Client: The site on my target, a phosphatase from Bacillota, features a tryptophan in a loop just past a helix. What should a binder offer that ring and the surface around it?

The target sequence is: MKLILDAGGVLVYPAFGAWHIGPLMMETRAVETLATPEFVRAHDLCRHHLREDARIETEREELPFRRKYLETMNERMRWGFSDEELDMFARDVIENASRRMGLYSDLPDYLPKWQNRYGLGLLSDTSPSLKRVLEAGGIWRYFDAHVFSTDVGAMKPDPRMYAAIAEKLNAEPRDCLFVDDFAPNLFGAIGFGMRAVQMLRDEAADLWRAERWDGPVVRDFAELDRYAESLA

The starting minibinder, 79 residues long, is: SRLKKVRELTFNNIKEVAKDQDAEIYYEGDDIVVKIKDAKPLLEMLSPVFYVRAKGRKITLTMNLGKGEKIKVIIILID

Predicted starting complex, target first:
């Protein structure tokens, strides 16, 4: 059996609350605008510029998409940042990714064991800079295979994502257990022939989401470990 | 200070979003406390920039401003 993990809500959480704002920008007056309906609306209109659904293989290729996102946010929010400041903030988001994302504390207790017991895959809708976070946290090495949406040019629940990670693991879909916090991604894995379990590290994770999961649920890696053993 | 200003703006935005509900909104120390029947409008505004934790009827939201500075919002679901 192969164990395939999502990153967000499973391995990492946004350390500032926001996924796409770096530590330098958090020190500016822009921070006053973050908890506003205007920021939410602007983000919804600008987030497509990040192009997590496109092929982006390197941090160098990622940078102009981050820069464009920040440029359009700057215009909509009227932050008044110069081009030089926007360039600096875009580099900061990538170079300091490990400061804007935190790692859950239970990872070191389980990832080495699961690599030996099952084999580990990472399947995430993300840009290349997530690798920097997982390397700095010392957990990148425990995954036998890594697939980002920007490796494929598609996002979950597109079947190309599940096909890519299963191929890299040399695994049949029926021998894979997929772990994610987002119900549509779990349904996509089931539709591809995998088993799936929802990770809910807190009870409110689904309160504002339209779609719900009524299959198996685990709340941390201790519960996931027991569930995975029950399938073996 | 930046922390005080952001906290006051957050409080006022919560008050505006919750205005159509019979919500109770106050400070407990430096923390913003909201007693409300339907948290969904608040979560839609805050969850893009706050880290959300929940247990039972209590939802805790934290935004890190850096340098150890945090804004904390506590939502208590009421009947």
């Amino acid at each position: 059996m192969k164990l395939i993990l999502d990153a967000g809500g499973v391995l990492v959480y946004p350390a500032f609350g926001a996924w796409h704002i770096g530590p330098l920008m958090m020190e500016t007056r822009a921070v006053e605008t973050l908890a506003t309906p205007e920021f939410v609306r602007a983000h919804d209109l600008c987030r497509h510029h990040l192009r997590e659904d496109a092929r982006i293989e390197t941090e160098r290729e990622e940078l102009p998409f981050r820069r464009k996102y920040l440029e359009t946010m700057n215009e909509r929010m009227r932050w008044g940042f110069s081009d030089e400041e926007l360039d600096m903030f875009a580099r900061d988001v990538i170079e300091n990714a490990s400061r804007r994302m935190g790692l859950y504390s239970d990872l070191p207790d389980y990832l080495p064991k699961w690599q030996n017991r099952y084999g580990l895959g990472l399947l995430s809708d993300t840009s290349p800079s997530l690798k920097r976070v997982l390397e700095a946290g010392g957990i990148w090495r425990y995954f036998d295979a890594h697939v980002f949406s920007t490796d494929v040019g598609a996002m979950k629940p597109d079947p190309r994502m599940y096909a890519a990670i299963a191929e890299k693991l040399n695994a049949e879909p029926r021998d894979c257990l997929f772990v994610d916090d987002f119900a549509p991604n779990l349904f996509g894995a089931i539709g591809f022939g995998m088993r799936a379990v929802q990770m809910l590290r807190d009870e409110a994770a689904d309160l504002w989401r339209a779609e719900r999961w009524d299959g198996p649920v685990v709340r941390d890696f201790a519960e996931l470990d027991r569930y995975a053993e029950s399938l073996a | 200070s930046r922390l005080k200003k952001v906290r006051e703006l957050t409080f006022n935005n919560i008050k505006e979003v919750a205005k159509d509900q019979d919500a109770e909104i106050y400070y407990e120390g430096d923390d913003i406390v909201v007693k409300i029947k339907d948290a969904k409008p608040l979560l839609e505004m805050l969850s893009p920039v706050f880290y959300v934790r929940a247990k039972g009827r209590k939802i805790t939201l934290t935004m890190n401003l850096g340098k150890g500075e945090k804004i904390k919002v506590i939502i208590i679901l009421i009947d």

Consultant: That tryptophan, W208, meets the binder's second helix and third strand. The same helix also lies against target residues L34 to V40, while the first helix faces V31 and E32. All structures here are computed, and each substitution's effect is inferred from prediction, not measured.

Client: Take V49→Y, in the binder's second helix.

Consultant: Predicted affinity is lower. Valine sits against the target's L34, A35 and F39, whereas tyrosine leaves the binder without a reliable placement. The ring is probably too large for this hydrophobic spot.

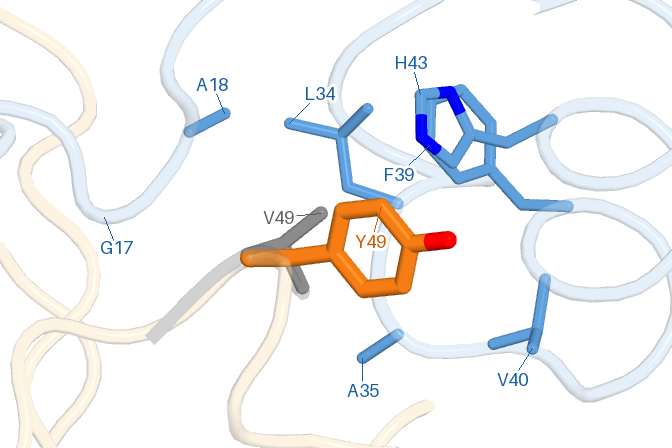
V49→Y near target L34, A35 and F39, with the old side chain gray, the new one orange and target residues blue. The close-ups each come from a single predicted structure, whose polar contacts are dashed; some don't hold up in repeat predictions, and the text doesn't count them.

Client: What about K5→R, in the first helix?

Consultant: Predicted binding is essentially unchanged. Arginine keeps lysine's salt bridge to the target's E32, but also puts the same positive charge near its R29. Elsewhere, binder L65 loses contact with target V31.

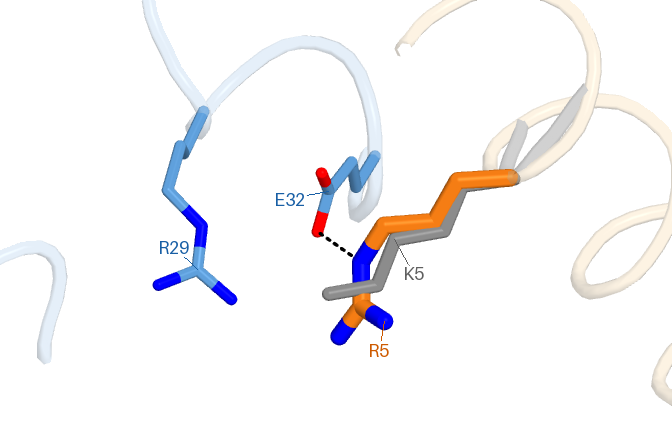
K5→R beside target R29 and E32.

Client: And L46→I, in the second helix?

Consultant: It underperforms in silico, with no dependable docking. Leucine only grazes the target's A35, so the contacts explain little. Isoleucine branches close to the backbone and may suit the helix less well.

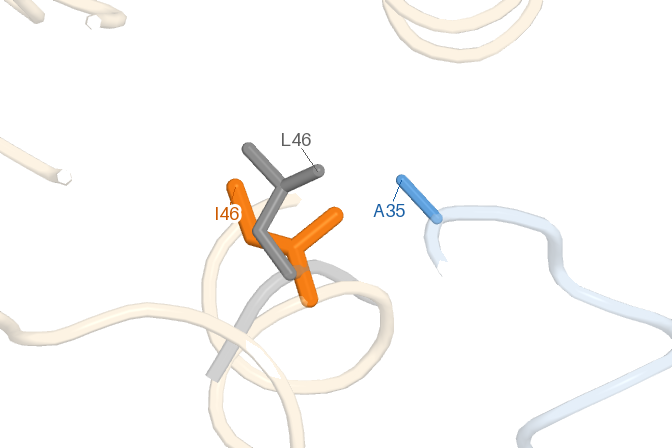
L46→I next to target A35.

Client: How does K5→V fare?

Consultant: It is predicted to be harmless. Valine still rests on the target's E32, and the binder's L65 again leaves target V31. The salt bridge goes, but so does the like charge near target R29, and the two may cancel.

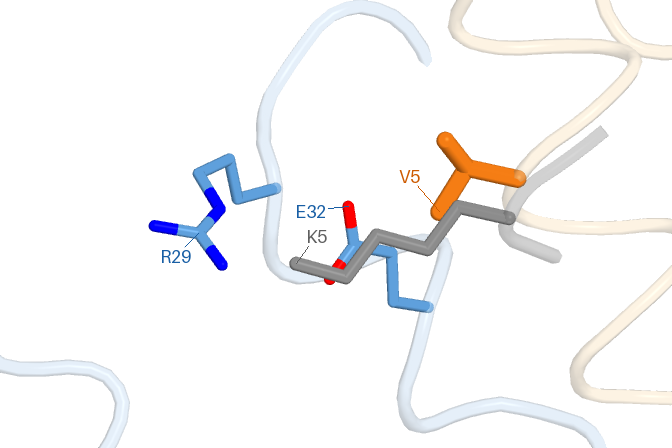
K5→V with target R29 and E32.

Client: What does I59→V do in the fourth strand?

Consultant: It makes no real difference in silico. Isoleucine leans on the target's L207, while the shorter valine just brushes L207 and A204, suggesting that this contact is dispensable.

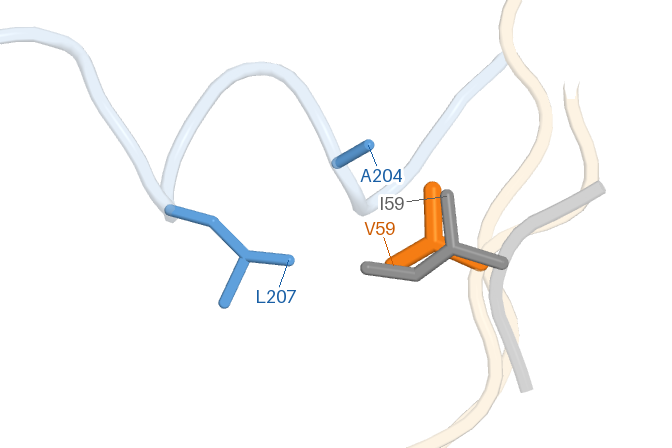
I59→V facing target A204 and L207.

Client: Suppose I combine L43→V, in the second helix, with I59→S.

Consultant: Predicted affinity stays about level. Valine keeps leucine's contact with the target's W208 but loses L207, which serine scarcely reaches. Both positions retreat from L207 at no evident cost, so it seems peripheral.

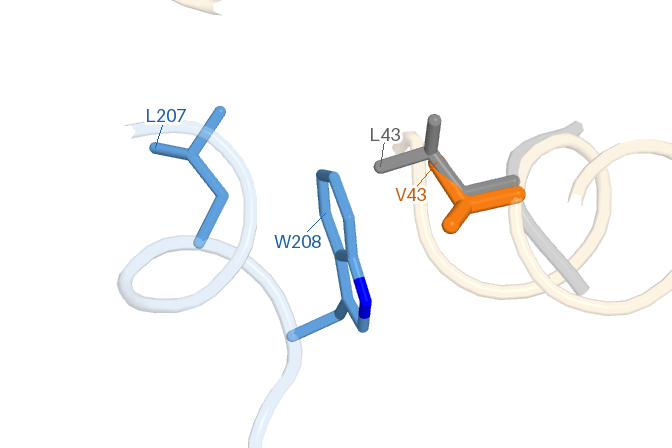
L43→V alongside target L207 and W208.

Client: And Y51→F, in the third strand?

Consultant: The variant is on a par with the parent sequence in silico. Phenylalanine still lies on the target's Y13 and adds Y104, while binder L65 slips off target V31. The hydroxyl appears unnecessary in this aromatic patch.

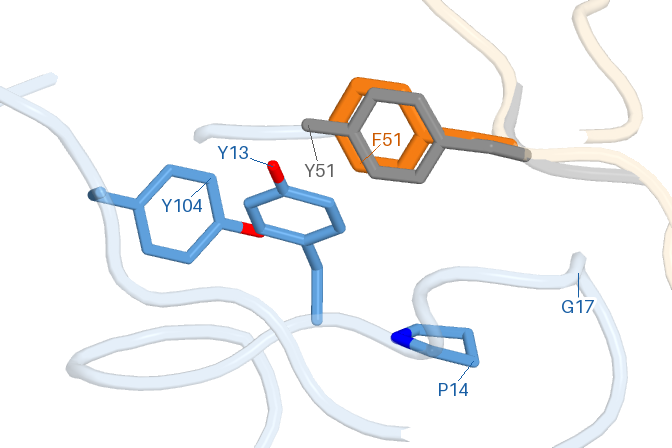
Y51→F among target Y13, P14, G17 and Y104.

Client: What happens with N13→T in the first helix plus V52→W in the third strand?

Consultant: That is a poorer predicted binder, with an uncertain placement. Asparagine hydrogen-bonds to the backbone of target A35, and valine sits on target W208. Threonine may be too short or tryptophan too bulky, but the pairing hides which is responsible.

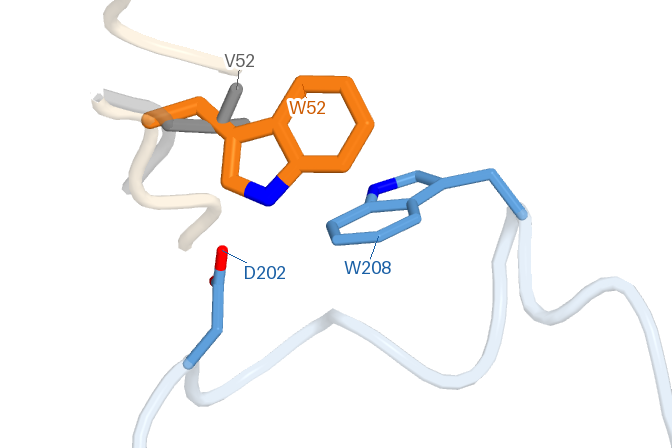
V52→W near target D202 and W208.

Client: How about S47→I, in the second helix?

Consultant: Predicted binding holds steady. Both side chains touch the target's W208, and the extra hydrophobic surface brings no apparent gain.

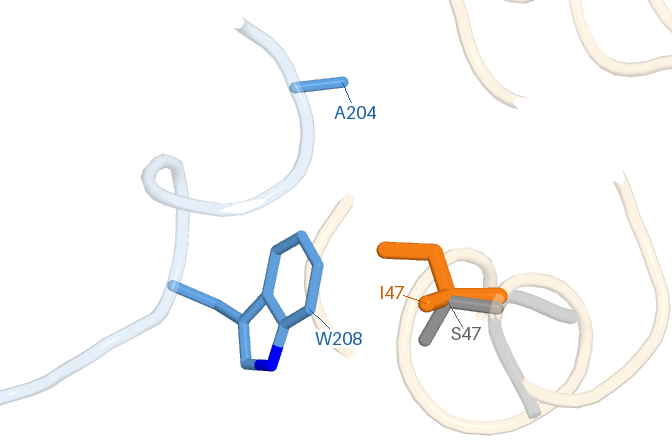
S47→I by target A204 and W208.

Client: Consider E44→Y in the second helix with V73→I in the fifth strand.

Consultant: The pair outperforms in silico and enters the parent sequence. Glutamate hardly reaches the target's V40, whereas tyrosine lies against it and hydrogen-bonds to the target's D44, offering a donor in place of a like charge. Binder position 73 has no consistent target contact either way. Tyrosine is the likelier cause, though no variant separates them.

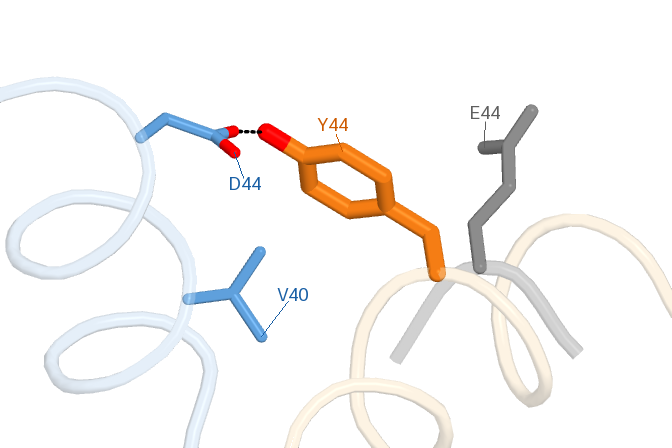
E44→Y with target V40 and D44.

Client: What about its neighbor, M45→R?

Consultant: Predicted affinity is far lower, and no convincing complex emerges. Methionine spreads over the target's A35, T36, P37 and V40. That largely nonpolar surface probably offers nothing to compensate for burying a charge.

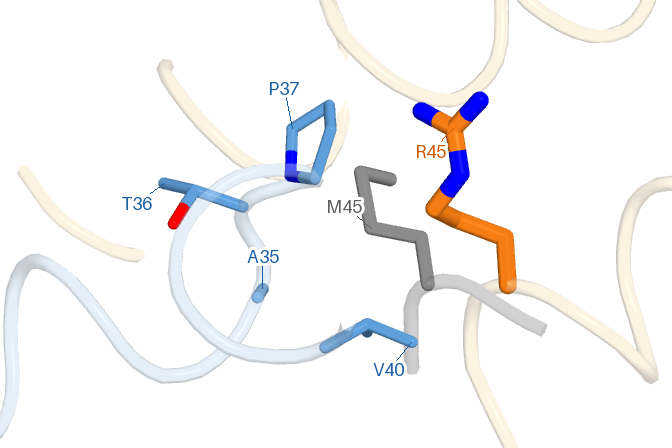
M45→R over target A35, T36, P37 and V40.

Client: And M63→A, in the fourth strand?

Consultant: It is predicted to diminish binding. Methionine reaches the target's M26 and L34, while alanine merely skims A15 and F16. Binder V49 also loses target A18, and binder N64 loses a backbone hydrogen bond to target F16. The long side chain probably helps seat this region.

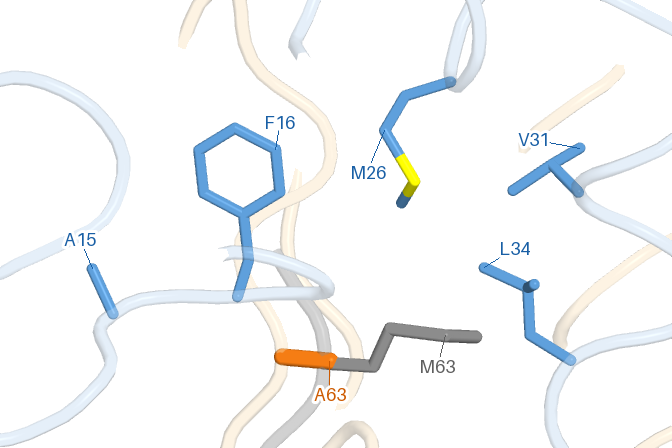
M63→A amid target A15, F16, M26, V31 and L34.

Client: What of M45→N together with R53→N in the third strand?

Consultant: This variant underperforms in silico and lacks a well-defined docking. Arginine has only marginal contact with the target's D202, so I suspect the loss of methionine's nonpolar cover around target P37, though either substitution could contribute.

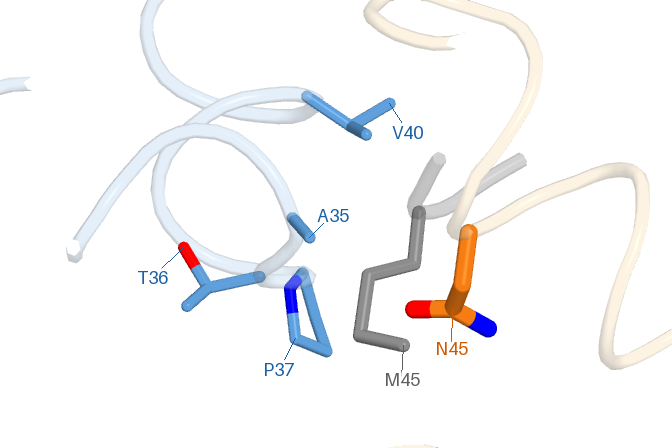
M45→N facing target A35, T36, P37 and V40.

Client: How does P48→L do in the second helix?

Consultant: It is a far better predicted binder and becomes the parent sequence. Proline sits on the target's V40 alone, while leucine extends to F39 and H43 too. Fuller hydrophobic packing, and perhaps a more regular helix, seem to outweigh the loss of backbone hydrogen bonds from binder A54 to target E203 and binder N64 to target F16.

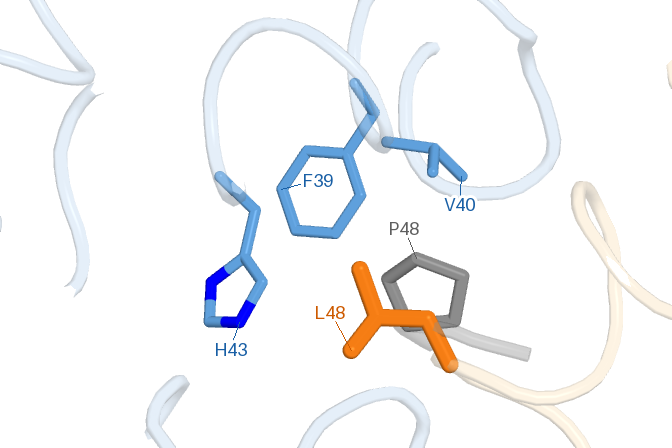
P48→L against target F39, V40 and H43.

Client: And K40→R, in the same binder helix?

Consultant: Predicted affinity hardly moves. Lysine only grazes the target's L207 and arginine finds no lasting partner, as befits a position at the interface's edge.

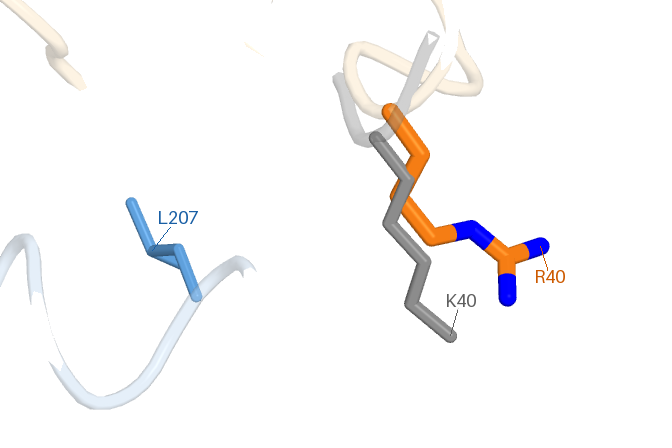
K40→R near target L207.

Client: What does L65→F bring to the fourth strand?

Consultant: It is predicted to be neutral. Phenylalanine settles on the target's V31, which leucine only brushes in this parent sequence. Binder R2 trades its hydrogen bond to the target's M26 backbone for contact with T28, and binder V49 leaves target A18. Gains and losses may balance.

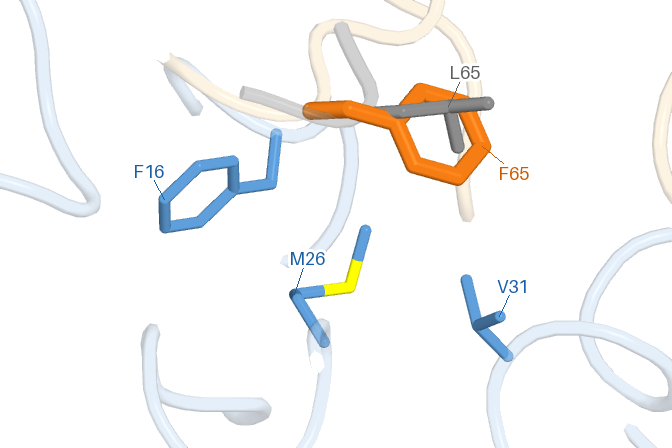
L65→F beside target F16, M26 and V31.

Client: How about M45→K?

Consultant: It is predicted to be very harmful, leaving the binder's position unresolved. Lysine is long and flexible like methionine, but brings a charge to the target's A35, T36 and P37. Taken with arginine and asparagine, this suggests the position needs nonpolar character.

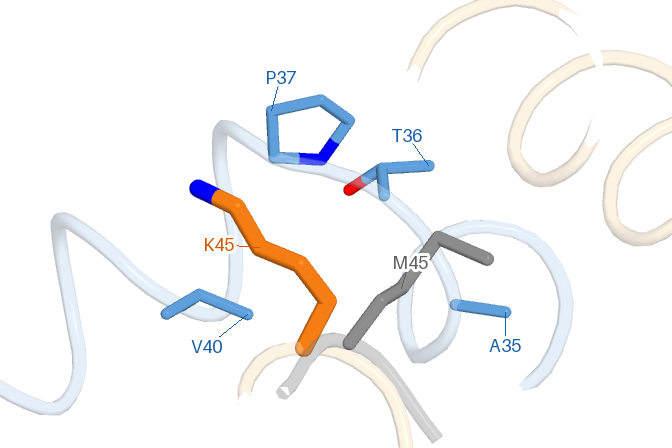
M45→K above target A35, T36, P37 and V40.

Client: And V49→A?

Consultant: It is predicted to boost binding and is carried forward. Valine here touches the target's G17, A18, L34 and F39, while alanine keeps only L34. Binder T10 gains target A35, and binder A54 loses a backbone hydrogen bond to target D202. The contacts alone don't explain the gain, but a smaller, helix-friendly residue may seat more easily, consistent with tyrosine's poor showing.

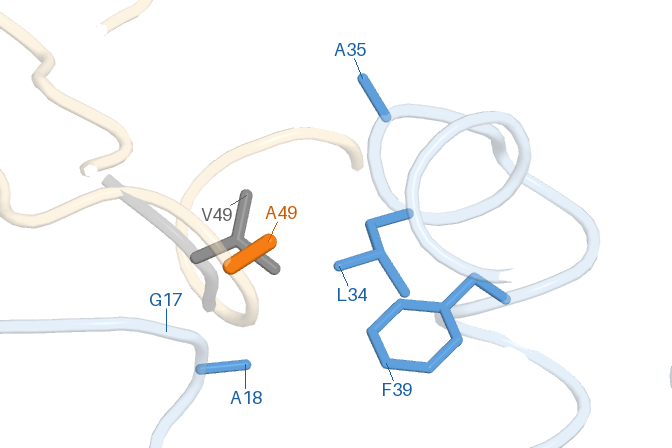
V49→A among target G17, A18, L34, A35 and F39.

Client: Which design is best overall?

Consultant: The one carrying E44→Y, P48→L, V49→A and V73→I. Its predicted affinity is far higher than at the start, and its interface is confidently modelled.

Its sequence is: SRLKKVRELTFNNIKEVAKDQDAEIYYEGDDIVVKIKDAKPLLYMLSLAFYVRAKGRKITLTMNLGKGEKIKIIIILID

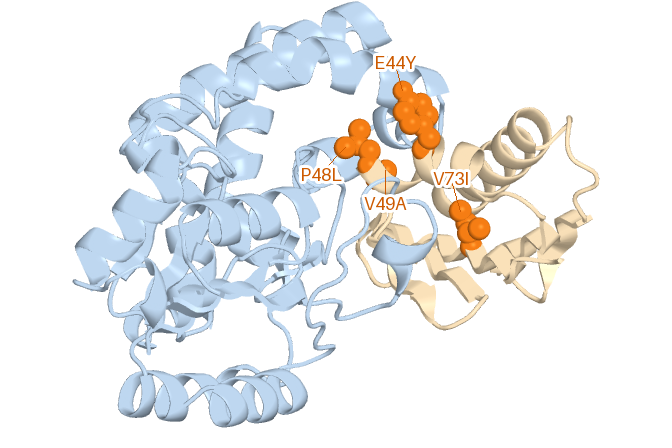
The final complex, with the target pale blue, the binder pale orange and the side chains that differ from the start as orange spheres.

Client: So what does this target want from a binder?

Consultant: The predictions favor a helix fitted closely against target residues L34 to D44. On the binder, that means nonpolar M45 over target P37, leucine at 48 reaching F39, V40 and H43, and a small residue at 49 against L34. Leucine is preferred to isoleucine at 46, and tyrosine at 44 probably helps by pairing with target D44. Beyond the helix, they favor a long hydrophobic side chain at 63, reaching target M26 and L34.

Binder positions 5, 40, 43, 47, 51, 59 and 65 tolerate the substitutions tried, and W208, though conspicuous, does not reward extra bulk at 47. The predictions argue against a large ring at 49, trimming 63 to alanine, combining threonine at 13 with tryptophan at 52 and, most strongly, a positive charge at 45.